# Substitutions in a minibinder against a DUF7674 domain-containing protein

The binder covers a mixed surface on its target, a DUF7674 domain-containing protein from Bacillota. One part is an aspartate-bearing loop that leads into a helix with exposed hydrophobic side chains. The other is a helical patch where aromatic rings lie among acidic residues.

Target sequence: MNKDNAIENYLKKVPEIQEQFLLRCKDSLIDNTDGAYVVWSLGLVPCIIENMKKYESNKDMLIRTFEFFEEMATSDEEVRELLLYSVLEKLGDDKDILNTSMSLMGENTLKYSKQVENFFGR

Starting sequence of the 94-residue minibinder: MERFGKVLIEIRQPKLPPKDPNSDDWFAQIEIKDLETGKEYKMLVRFKDGKWSYRTNPNFDLNDPKVRKIADEIYEAAKKGDKKKIIELLLKIV

Folding the sequences together gives this model.
């Protein structure tokens, strides 16, 4: 897994998000020339956040999503930076979303989430 | 989104810089929704391969010279992070 193929690997693990993700990308002006940070920050992560607002309906896919985040957190620097700057930054924007996220995070993801939150003073 | 009279505006930019500032992921996403018509105007400003560019949805009709001029001005303001100027220009699109 690397920064550029992380989205393909995620969609294999969580295939039920694909229709929502593709519609979001079309609506957000994202196409195949955009880099990983645009794809994740503006395409994928907003879909994940929407699904967390309906946690009970989406619990199984969200568990797999945060298992994938733990894989990213233990990967090389480029993949780990993608997790920090495109995912964890966004999850911390809303306290209820962050609280739900923390209940799902693995050990390394939680460590990095706390670092991001400390950096923003929040 | 924030409300400005009859429109909703949202401007999204990265909060944390990428490790490599020449990466292809610096961006500003700009959205405005006209509450009277339901029309959405969207612009994505990005930095990729050492170059700035922008895209718009069809409601930003770049074939109209007045719209094109405003879009170009928003693009320049977005490169500077001037949110006040972006909002001011967006309100002229109506």
């Amino acid at each position: 897994m690397n920064k550029d193929n992380a989205i393909e690997n995620y969609l294999k693990k969580v295939p039920e998000i694909q229709e929502q993700f593709l519609l979001r990308c079309k609506d957000s002006l994202i196409d195949n020339t955009d880099g990983a940070y645009v794809v994740w920050s503006l395409g994928l992560v907003p879909c994940i956040i929407e699904n967390m607002k309906k946690y009970e309906s989406n619990k199984d896919m969200l568990i797999r999503t945060f298992e994938f985040f733990e894989e990213m957190a233990t990967s090389d620097e480029e993949v780990r930076e993608l997790l920090l700057y495109s995912v964890l930054e966004k999850l911390g924007d809303d306290k209820d979303i962050l609280n739900t996220s923390m209940s799902l995070m693995g050990e390394n993801t939680l460590k990095y989430s706390k670092q991001v939150e400390n950096f923003f003073g929040r | 989104m924030e409300r400005f009279g009859k429109v909703l505006i949202e401007i999204r930019q990265p909060k944390l810089p990428p490790k490599d500032p020449n990466s292809d992921d610096w961006f500003a996403q700009i959205e405005i929704k006209d509450l009277e018509t339901g029309k959405e105007y969207k612009m994505l400003v990005r930095f990729k391969d050492g170059k700035w560019s922008y895209r718009t949805n069809p409601n930003f009709d770049l074939n109209d010279p007045k719209v094109r001029k405003i879009a170009d001005e928003i693009y320049e303001a977005a490169k500077k992070g001037d949110k006040k100027k972006i909002i001011e220009l967006l309100l002229k699109i109506v």

The binder meets the first region mainly with its β-strands and the second with a long loop. Every structure and outcome here is computed, and none rests on a binding measurement. Each variant is built on the best design so far, called the reference, and is compared with it.

## 1. K42R

Binder Lys42, on strand 4, forms a salt bridge with target Asp27 and a hydrogen bond to its backbone. Replacing it with arginine tends to worsen predicted binding, so the starting design remains the reference.

The variant cannot be placed reliably on the target. Since the positive charge is retained, the size or hydrogen-bonding geometry of lysine may also matter.

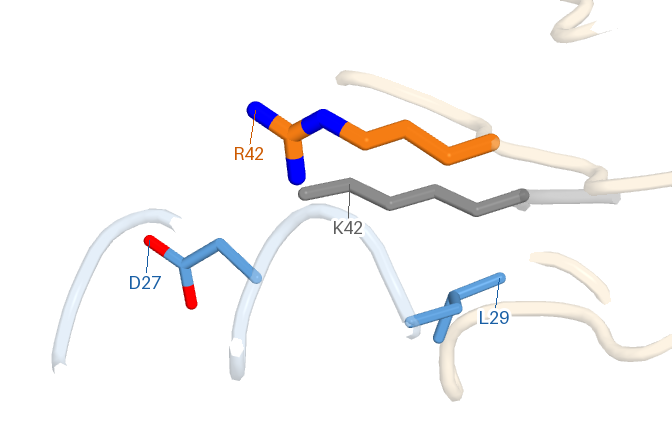
K42R near target Asp27 and Leu29, with the old side chain in gray, the new one in orange and target residues in blue. Only one of the repeated predictions is pictured each time, with dashes for its possible hydrogen bonds; some don't hold up in repeat predictions, and the text doesn't count them.

## 2. K42N

This substitution puts asparagine in place of the same binder lysine, the partner of target Asp27. In predicted binding, K42N versus the reference gives a large advantage to the reference.

No dependable model of the complex emerges. A short, neutral amide cannot form the salt bridge and probably cannot reach the target backbone either.

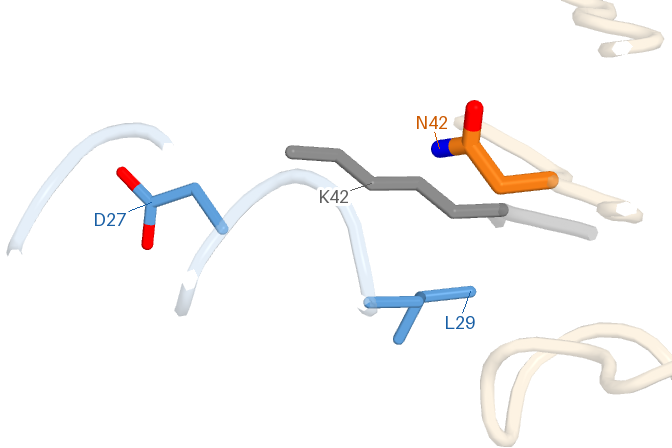
K42N beside target Asp27 and Leu29.

## 3. V7A, R46K and L90A

Binder Arg46, on strand 4, rests against target Thr33, hydrogen-bonds to its side chain and backbone, and pairs with target Asp34. Binder Val7 (strand 2) and Leu90 (helix 2) have no consistent target contact. Following the three substitutions, the complex is predicted to be more stable, and this variant becomes the reference.

Binder Lys46 keeps the salt bridge and lies against target Asp34, but gives up Thr33. Neither alanine engages the target. Binder Glu40 is no longer close to target Asp27, which may ease repulsion, although the gain cannot be assigned to any one substitution.

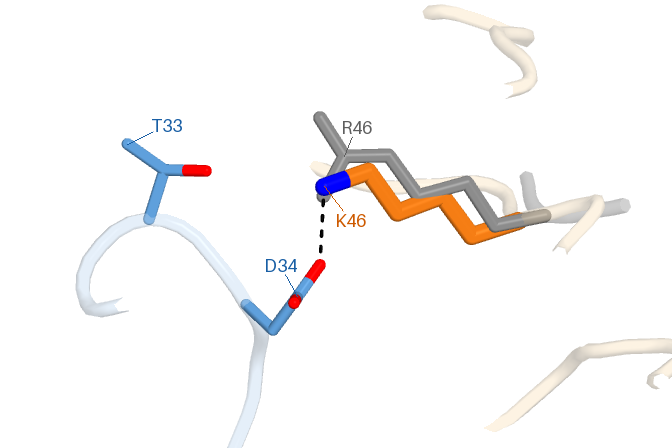
R46K with target Thr33 and Asp34.

## 4. F27L

Binder Phe27, on strand 3, sits against target Tyr37, Val38, Ser41 and Leu42. With leucine in its place, the direction of predicted binding is downward.

Leu27 makes no lasting contact, and binder Gln29 loses target Leu42. Binder Trp26 now meets target Val38 and Leu42, and binder Lys19 meets target Tyr85, without making up the loss. The broad phenyl ring probably covers this helical face better than a smaller, branched side chain.

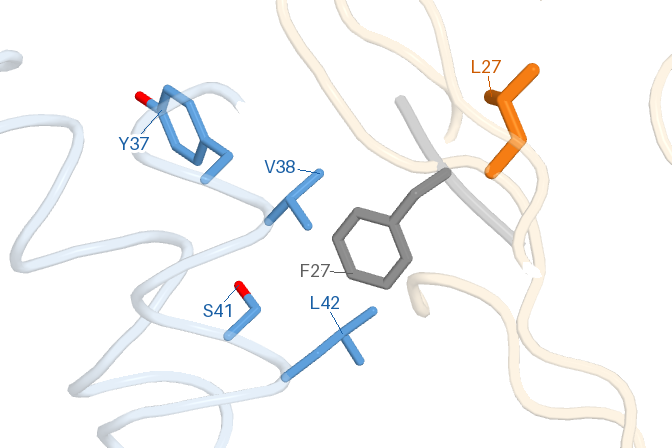
F27L with target Tyr37, Val38, Ser41 and Leu42.

## 5. K42E

In the current reference, binder Lys42 donates a hydrogen bond to the backbone of target Asp27. Once K42E is introduced, the modelled interaction weakens sharply.

The variant's placement is too uncertain to describe contacts. Glutamate cannot donate that hydrogen bond, and its negative charge is likely to repel the target aspartate.

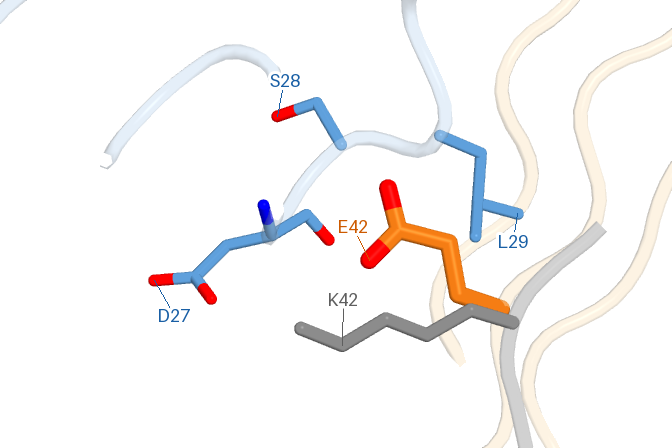
K42E near target Asp27, Ser28 and Leu29.

## 6. K15L, F27A and K42Q

Binder Lys15, in the long loop, touches target Glu89 and Phe120, makes a backbone hydrogen bond to Glu89, and pairs with Asp93 near the like-charged Arg122. Binder Phe27 covers the target helix around Val38, while binder Lys42 bonds to the backbone of target Asp27. Together, the three substitutions tend to worsen predicted binding greatly.

Leu15 still touches target Glu89 and Phe120 but loses the hydrogen bond and salt bridge. Ala27 reaches only target Val38, and Gln42 merely grazes the target. New contacts from binder Gln13 and Asp25 apparently cannot offset these losses, whose separate costs are unresolved.

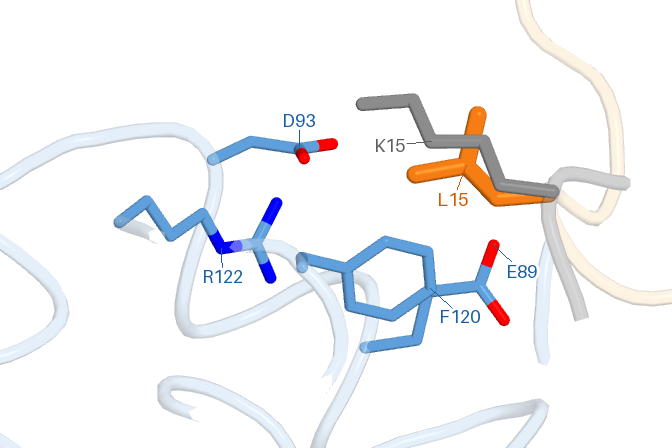
K15L with target Glu89, Asp93, Phe120 and Arg122.

## 7. R55Y

Binder Arg55, on strand 5, forms salt bridges with target Asp31 and Asp34 and a hydrogen bond to the backbone of target Leu29. Comparing R55Y with the reference, the predicted binding advantage goes to the reference.

Tyr55 leans on target Leu29 but makes none of these polar interactions, and binder Lys42 loses its hydrogen bond to target Asp27. The acidic loop appears to prefer a positive partner to a neutral ring.

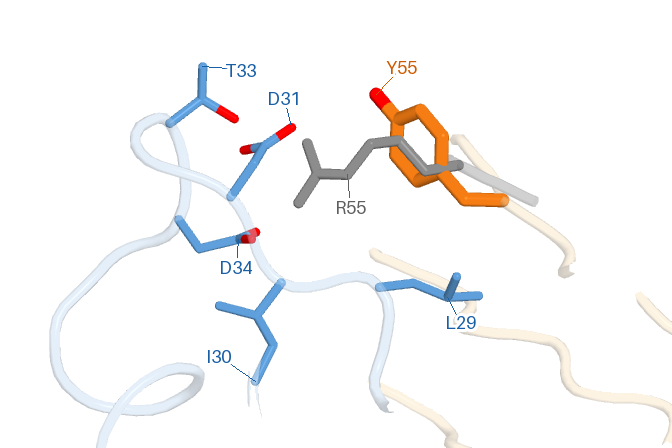
R55Y with target Leu29, Ile30, Asp31, Thr33 and Asp34.

## 8. L16P

Binder Leu16, in the long loop, nestles among target Tyr85, Phe119 and Phe120, and its backbone hydrogen-bonds to target Glu89. Following L16P, the computed complex is far less stable.

No reliable binding arrangement is found. Proline lacks a backbone amide hydrogen and restricts the chain's shape, so it could disrupt both the hydrogen bond and the fit against the aromatic patch.

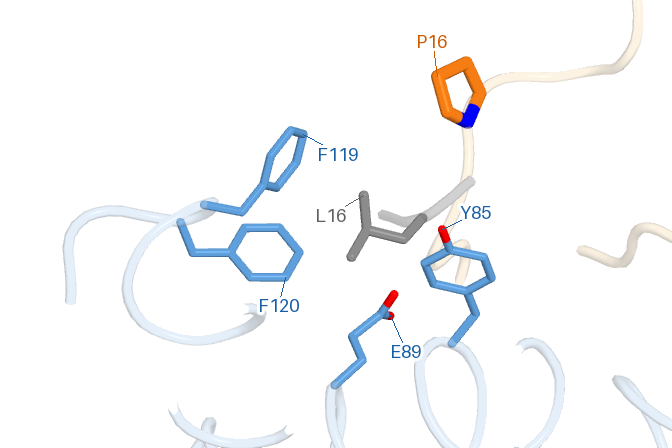
L16P, laid onto the earlier design's pose, with target Tyr85, Glu89, Phe119 and Phe120.

## 9. K42Y

Tyrosine here replaces binder Lys42, the hydrogen-bond donor to the backbone of target Asp27. Predicted binding moves steeply downward.

The model leaves the binder's position unresolved. A bulky, uncharged ring is probably a poor substitute for a flexible amine at this acidic site. That fits the earlier single substitutions, among which the positively charged arginine costs least.

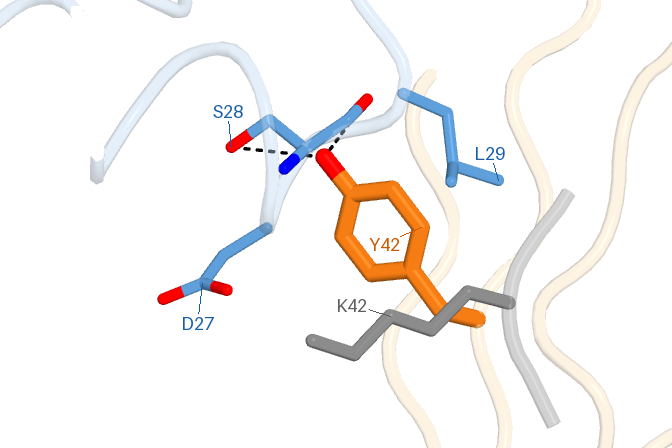
K42Y near target Asp27, Ser28 and Leu29.

## 10. F27Y, L44Q and K46Y

Binder Phe27 lies on target Tyr37, Val38, Ser41 and Leu42. On strand 4, binder Leu44 touches target Leu29, and binder Lys46 pairs with target Asp34. Once all three are substituted, the predicted interaction weakens greatly.

There is no trustworthy structure from which to read new contacts. Adding polar groups at hydrophobic contacts and removing a positive charge could each contribute, but this variant does not separate them.

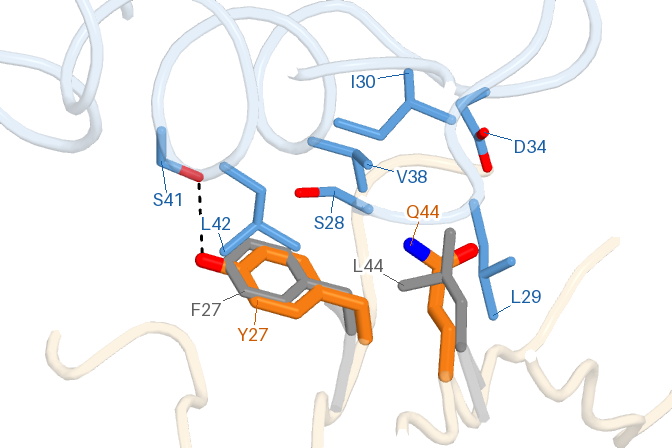
F27Y and L44Q with target Ser28, Leu29, Ile30, Asp34, Val38, Ser41 and Leu42.

## 11. D25H

Binder Asp25, in the long loop, contacts target Tyr37. Histidine at this position tends to improve predicted binding by a large margin, and the variant becomes the reference.

His25 touches both Tyr37 and Tyr85 of the target. Binder Pro17 gains a backbone hydrogen bond to that same Tyr85, binder Pro18 settles against it, and binder Leu16 reaches target Val116. The imidazole ring plausibly links the two tyrosines and helps seat the loop. Removing a negative charge near an acidic target may help as well.

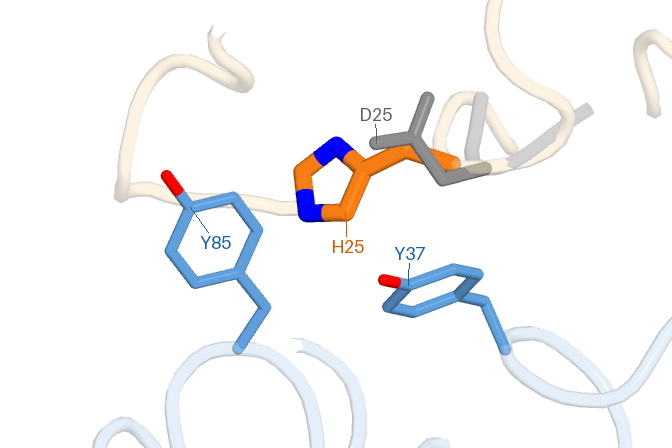
D25H with target Tyr37 and Tyr85.

## 12. K19Y, Q29H and R55G

Binder Lys19, in the long loop, pairs with target Glu77. Binder Gln29, on strand 3, hydrogen-bonds to target Ser28 and touches Leu42, while binder Arg55 holds target Leu29, Asp31 and Asp34. Against this triple variant, the reference has the advantage in predicted binding.

Tyr19 has no persistent contact, and Gly55 scarcely reaches target Leu29. His29 touches target Ser28 and Leu42 and bonds to the Ser28 backbone. Binder Pro17 loses its hydrogen bond to target Tyr85. The missing salt bridges are a likely cause, though no substitution is isolated.

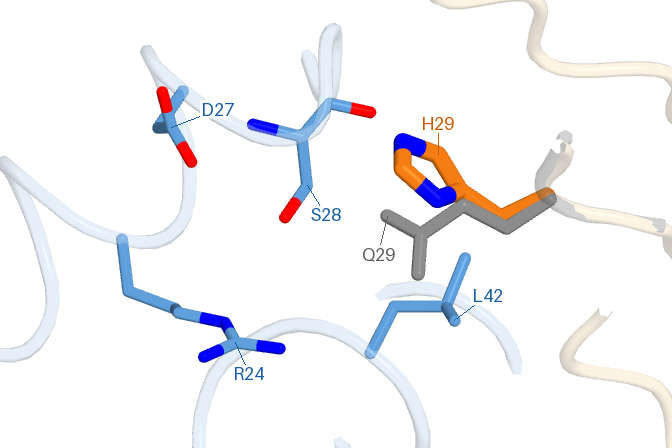
Q29H with target Arg24, Asp27, Ser28 and Leu42.

## 13. R55I

Isoleucine replaces binder Arg55, which engages target Asp31, Asp34 and the backbone of Leu29. Following R55I, the modelled complex is less stable.

Ile55 retains only a nonpolar contact with target Leu29. Among other shifts, binder Lys19 gains a salt bridge with target Glu81, while binder Pro17 loses its bond to target Tyr85. As with tyrosine, hydrophobic contact seems unable to replace arginine's charge pairing and hydrogen bonding.

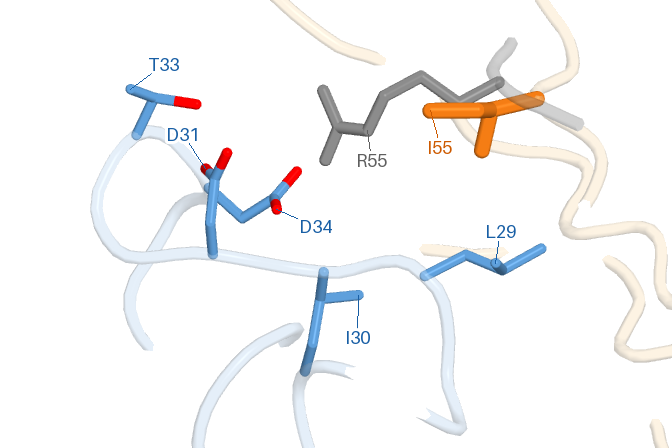
R55I with target Leu29, Ile30, Asp31, Thr33 and Asp34.

## 14. W26Q

Binder Trp26 lies in the long loop, between His25 and Phe27, and has no consistent target contact. With W26Q, the direction of predicted binding is upward, and the variant becomes the reference.

Gln26 also stays off the target. Binder Lys19 gains a salt bridge with target Glu81, and binder Phe27 gains contact with target Tyr37, while binder Leu16 and Pro17 lose some contacts. The effect may be indirect, through the loop's shape, but the contacts do not clearly explain it.

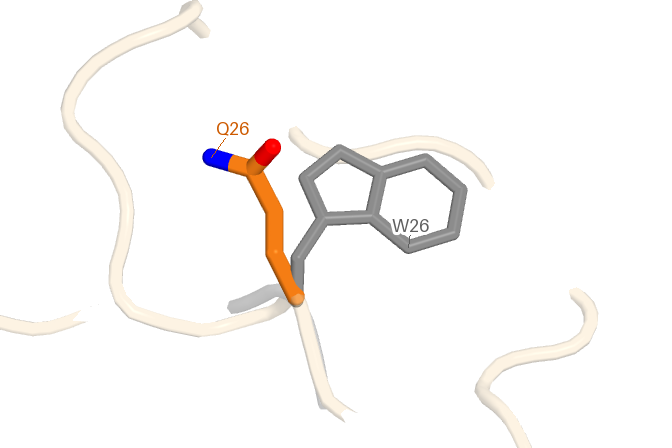
W26Q, with no target residue close enough to be drawn.

## 15. K48L

Binder Lys48, on strand 4, lies along target Thr33, Asp34 and Gly35 and hydrogen-bonds to the Thr33 backbone. Once K48L is introduced, the predicted interaction persists at about the same strength, and the reference is kept.

Leu48 still touches target Asp34 and Gly35. The lysine's hydrogen bond disappears, as do those from binder Asp24 to target Ala36 and from binder Arg55 to target Thr33. These bonds may contribute little overall, perhaps because water competes for them.

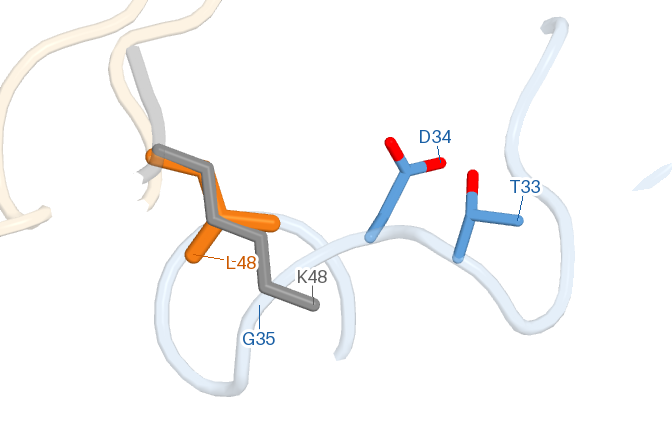
K48L with target Thr33, Asp34 and Gly35.

## 16. P14G, Q26F and Q29N

In the long loop, binder Pro14 only brushes target Glu89, and binder Gln26 has no regular partner. Binder Gln29 bonds to target Ser28 and touches Leu42. These substitutions together tend to worsen predicted binding greatly.

Gly14 and Phe26 remain largely off the target, while Asn29 keeps target Leu42 but loses Ser28. A shorter amide, a more flexible loop and the return of an aromatic residue at position 26 are all possible causes, and they cannot be separated here.

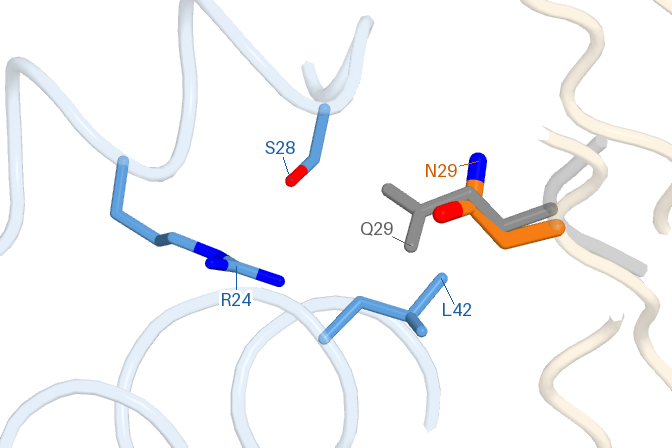
Q29N with target Arg24, Ser28 and Leu42.

## 17. N57D

Binder Asn57, in a loop after strand 5, makes only glancing contact with target Leu29. In predicted binding, N57D versus the reference is roughly a tie, so the substitution is not carried forward.

Asp57 is just as peripheral, which probably explains why the added negative charge is tolerated.

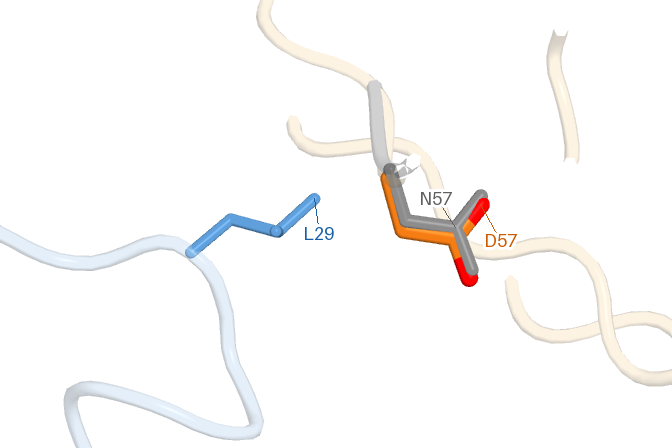
N57D beside target Leu29.

## 18. K15H, L16Y and F27I

Binder Lys15 and Leu16 both make backbone hydrogen bonds to target Glu89. The lysine also pairs with target Asp93, and the leucine lies among target Tyr85, Phe119 and Phe120. Binder Phe27 covers the target helix around Val38. Following the three substitutions, the complex is predicted to be far less stable.

Both backbone bonds survive, and Tyr16 keeps the aromatic contacts while adding target Val116. However, His15 lacks the salt bridge, Ile27 has no steady contact, and binder His25 loses target Tyr85. The disengagement at position 27 resembles that in F27L, although its share of the decline is unknown.

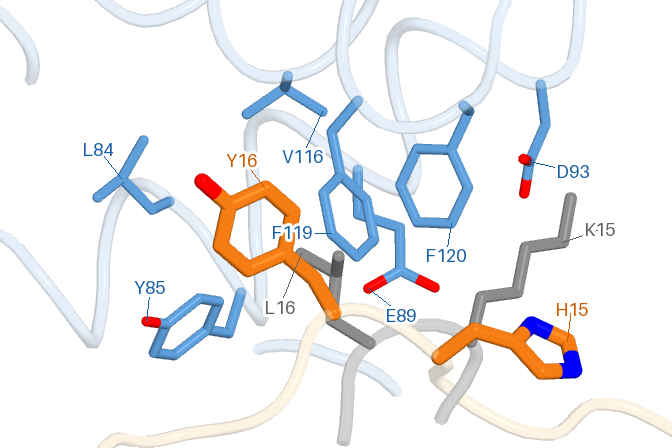
L16Y and K15H with target Leu84, Tyr85, Glu89, Asp93, Val116, Phe119 and Phe120.

## The best design and what the target favors

Variant 14 is the best overall. It carries V7A, D25H, W26Q, R46K and L90A, has a confidently modelled interface, and is predicted to bind far better than the start.

Final sequence: MERFGKALIEIRQPKLPPKDPNSDHQFAQIEIKDLETGKEYKMLVKFKDGKWSYRTNPNFDLNDPKVRKIADEIYEAAKKGDKKKIIELALKIV

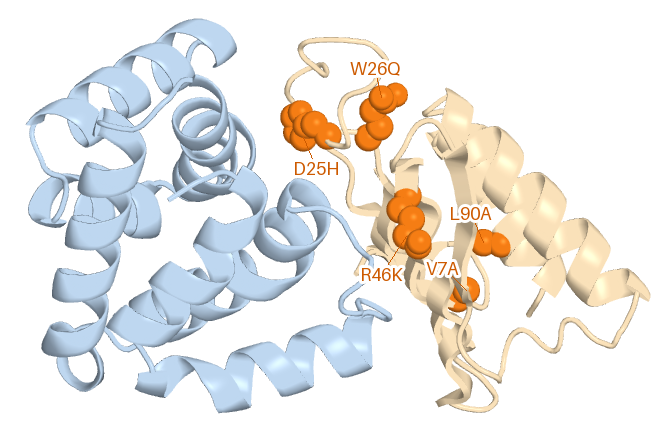
The whole final complex, with the target in pale blue, the binder in pale orange and the side chains that differ from the start as orange spheres.

Along the target's acidic stretch from Asp27 to Asp34, the predictions favor positive side chains on the binder: lysine specifically at position 42, arginine at 55, and lysine at 46, although the last was introduced only in combination. Binder Lys15 and Lys19 supply further salt bridges, to target Asp93 and to target Glu77 and Glu81 respectively.

On the hydrophobic surfaces, the predictions favor binder Phe27 against target Val38 and Leu42, binder Leu16 in the aromatic patch, and binder His25 against target Tyr37 and Tyr85. Glutamine is preferred to tryptophan at binder position 26. The best design also keeps binder Gln29 and Leu44, whose individual contributions are untested, while positions 48 and 57 tolerate the substitutions tried.

The changes to avoid in the binder, by these predictions, are a neutral or acidic residue at 42, loss of the positive charge at 55, proline at 16, and a smaller aliphatic side chain in place of the ring at 27.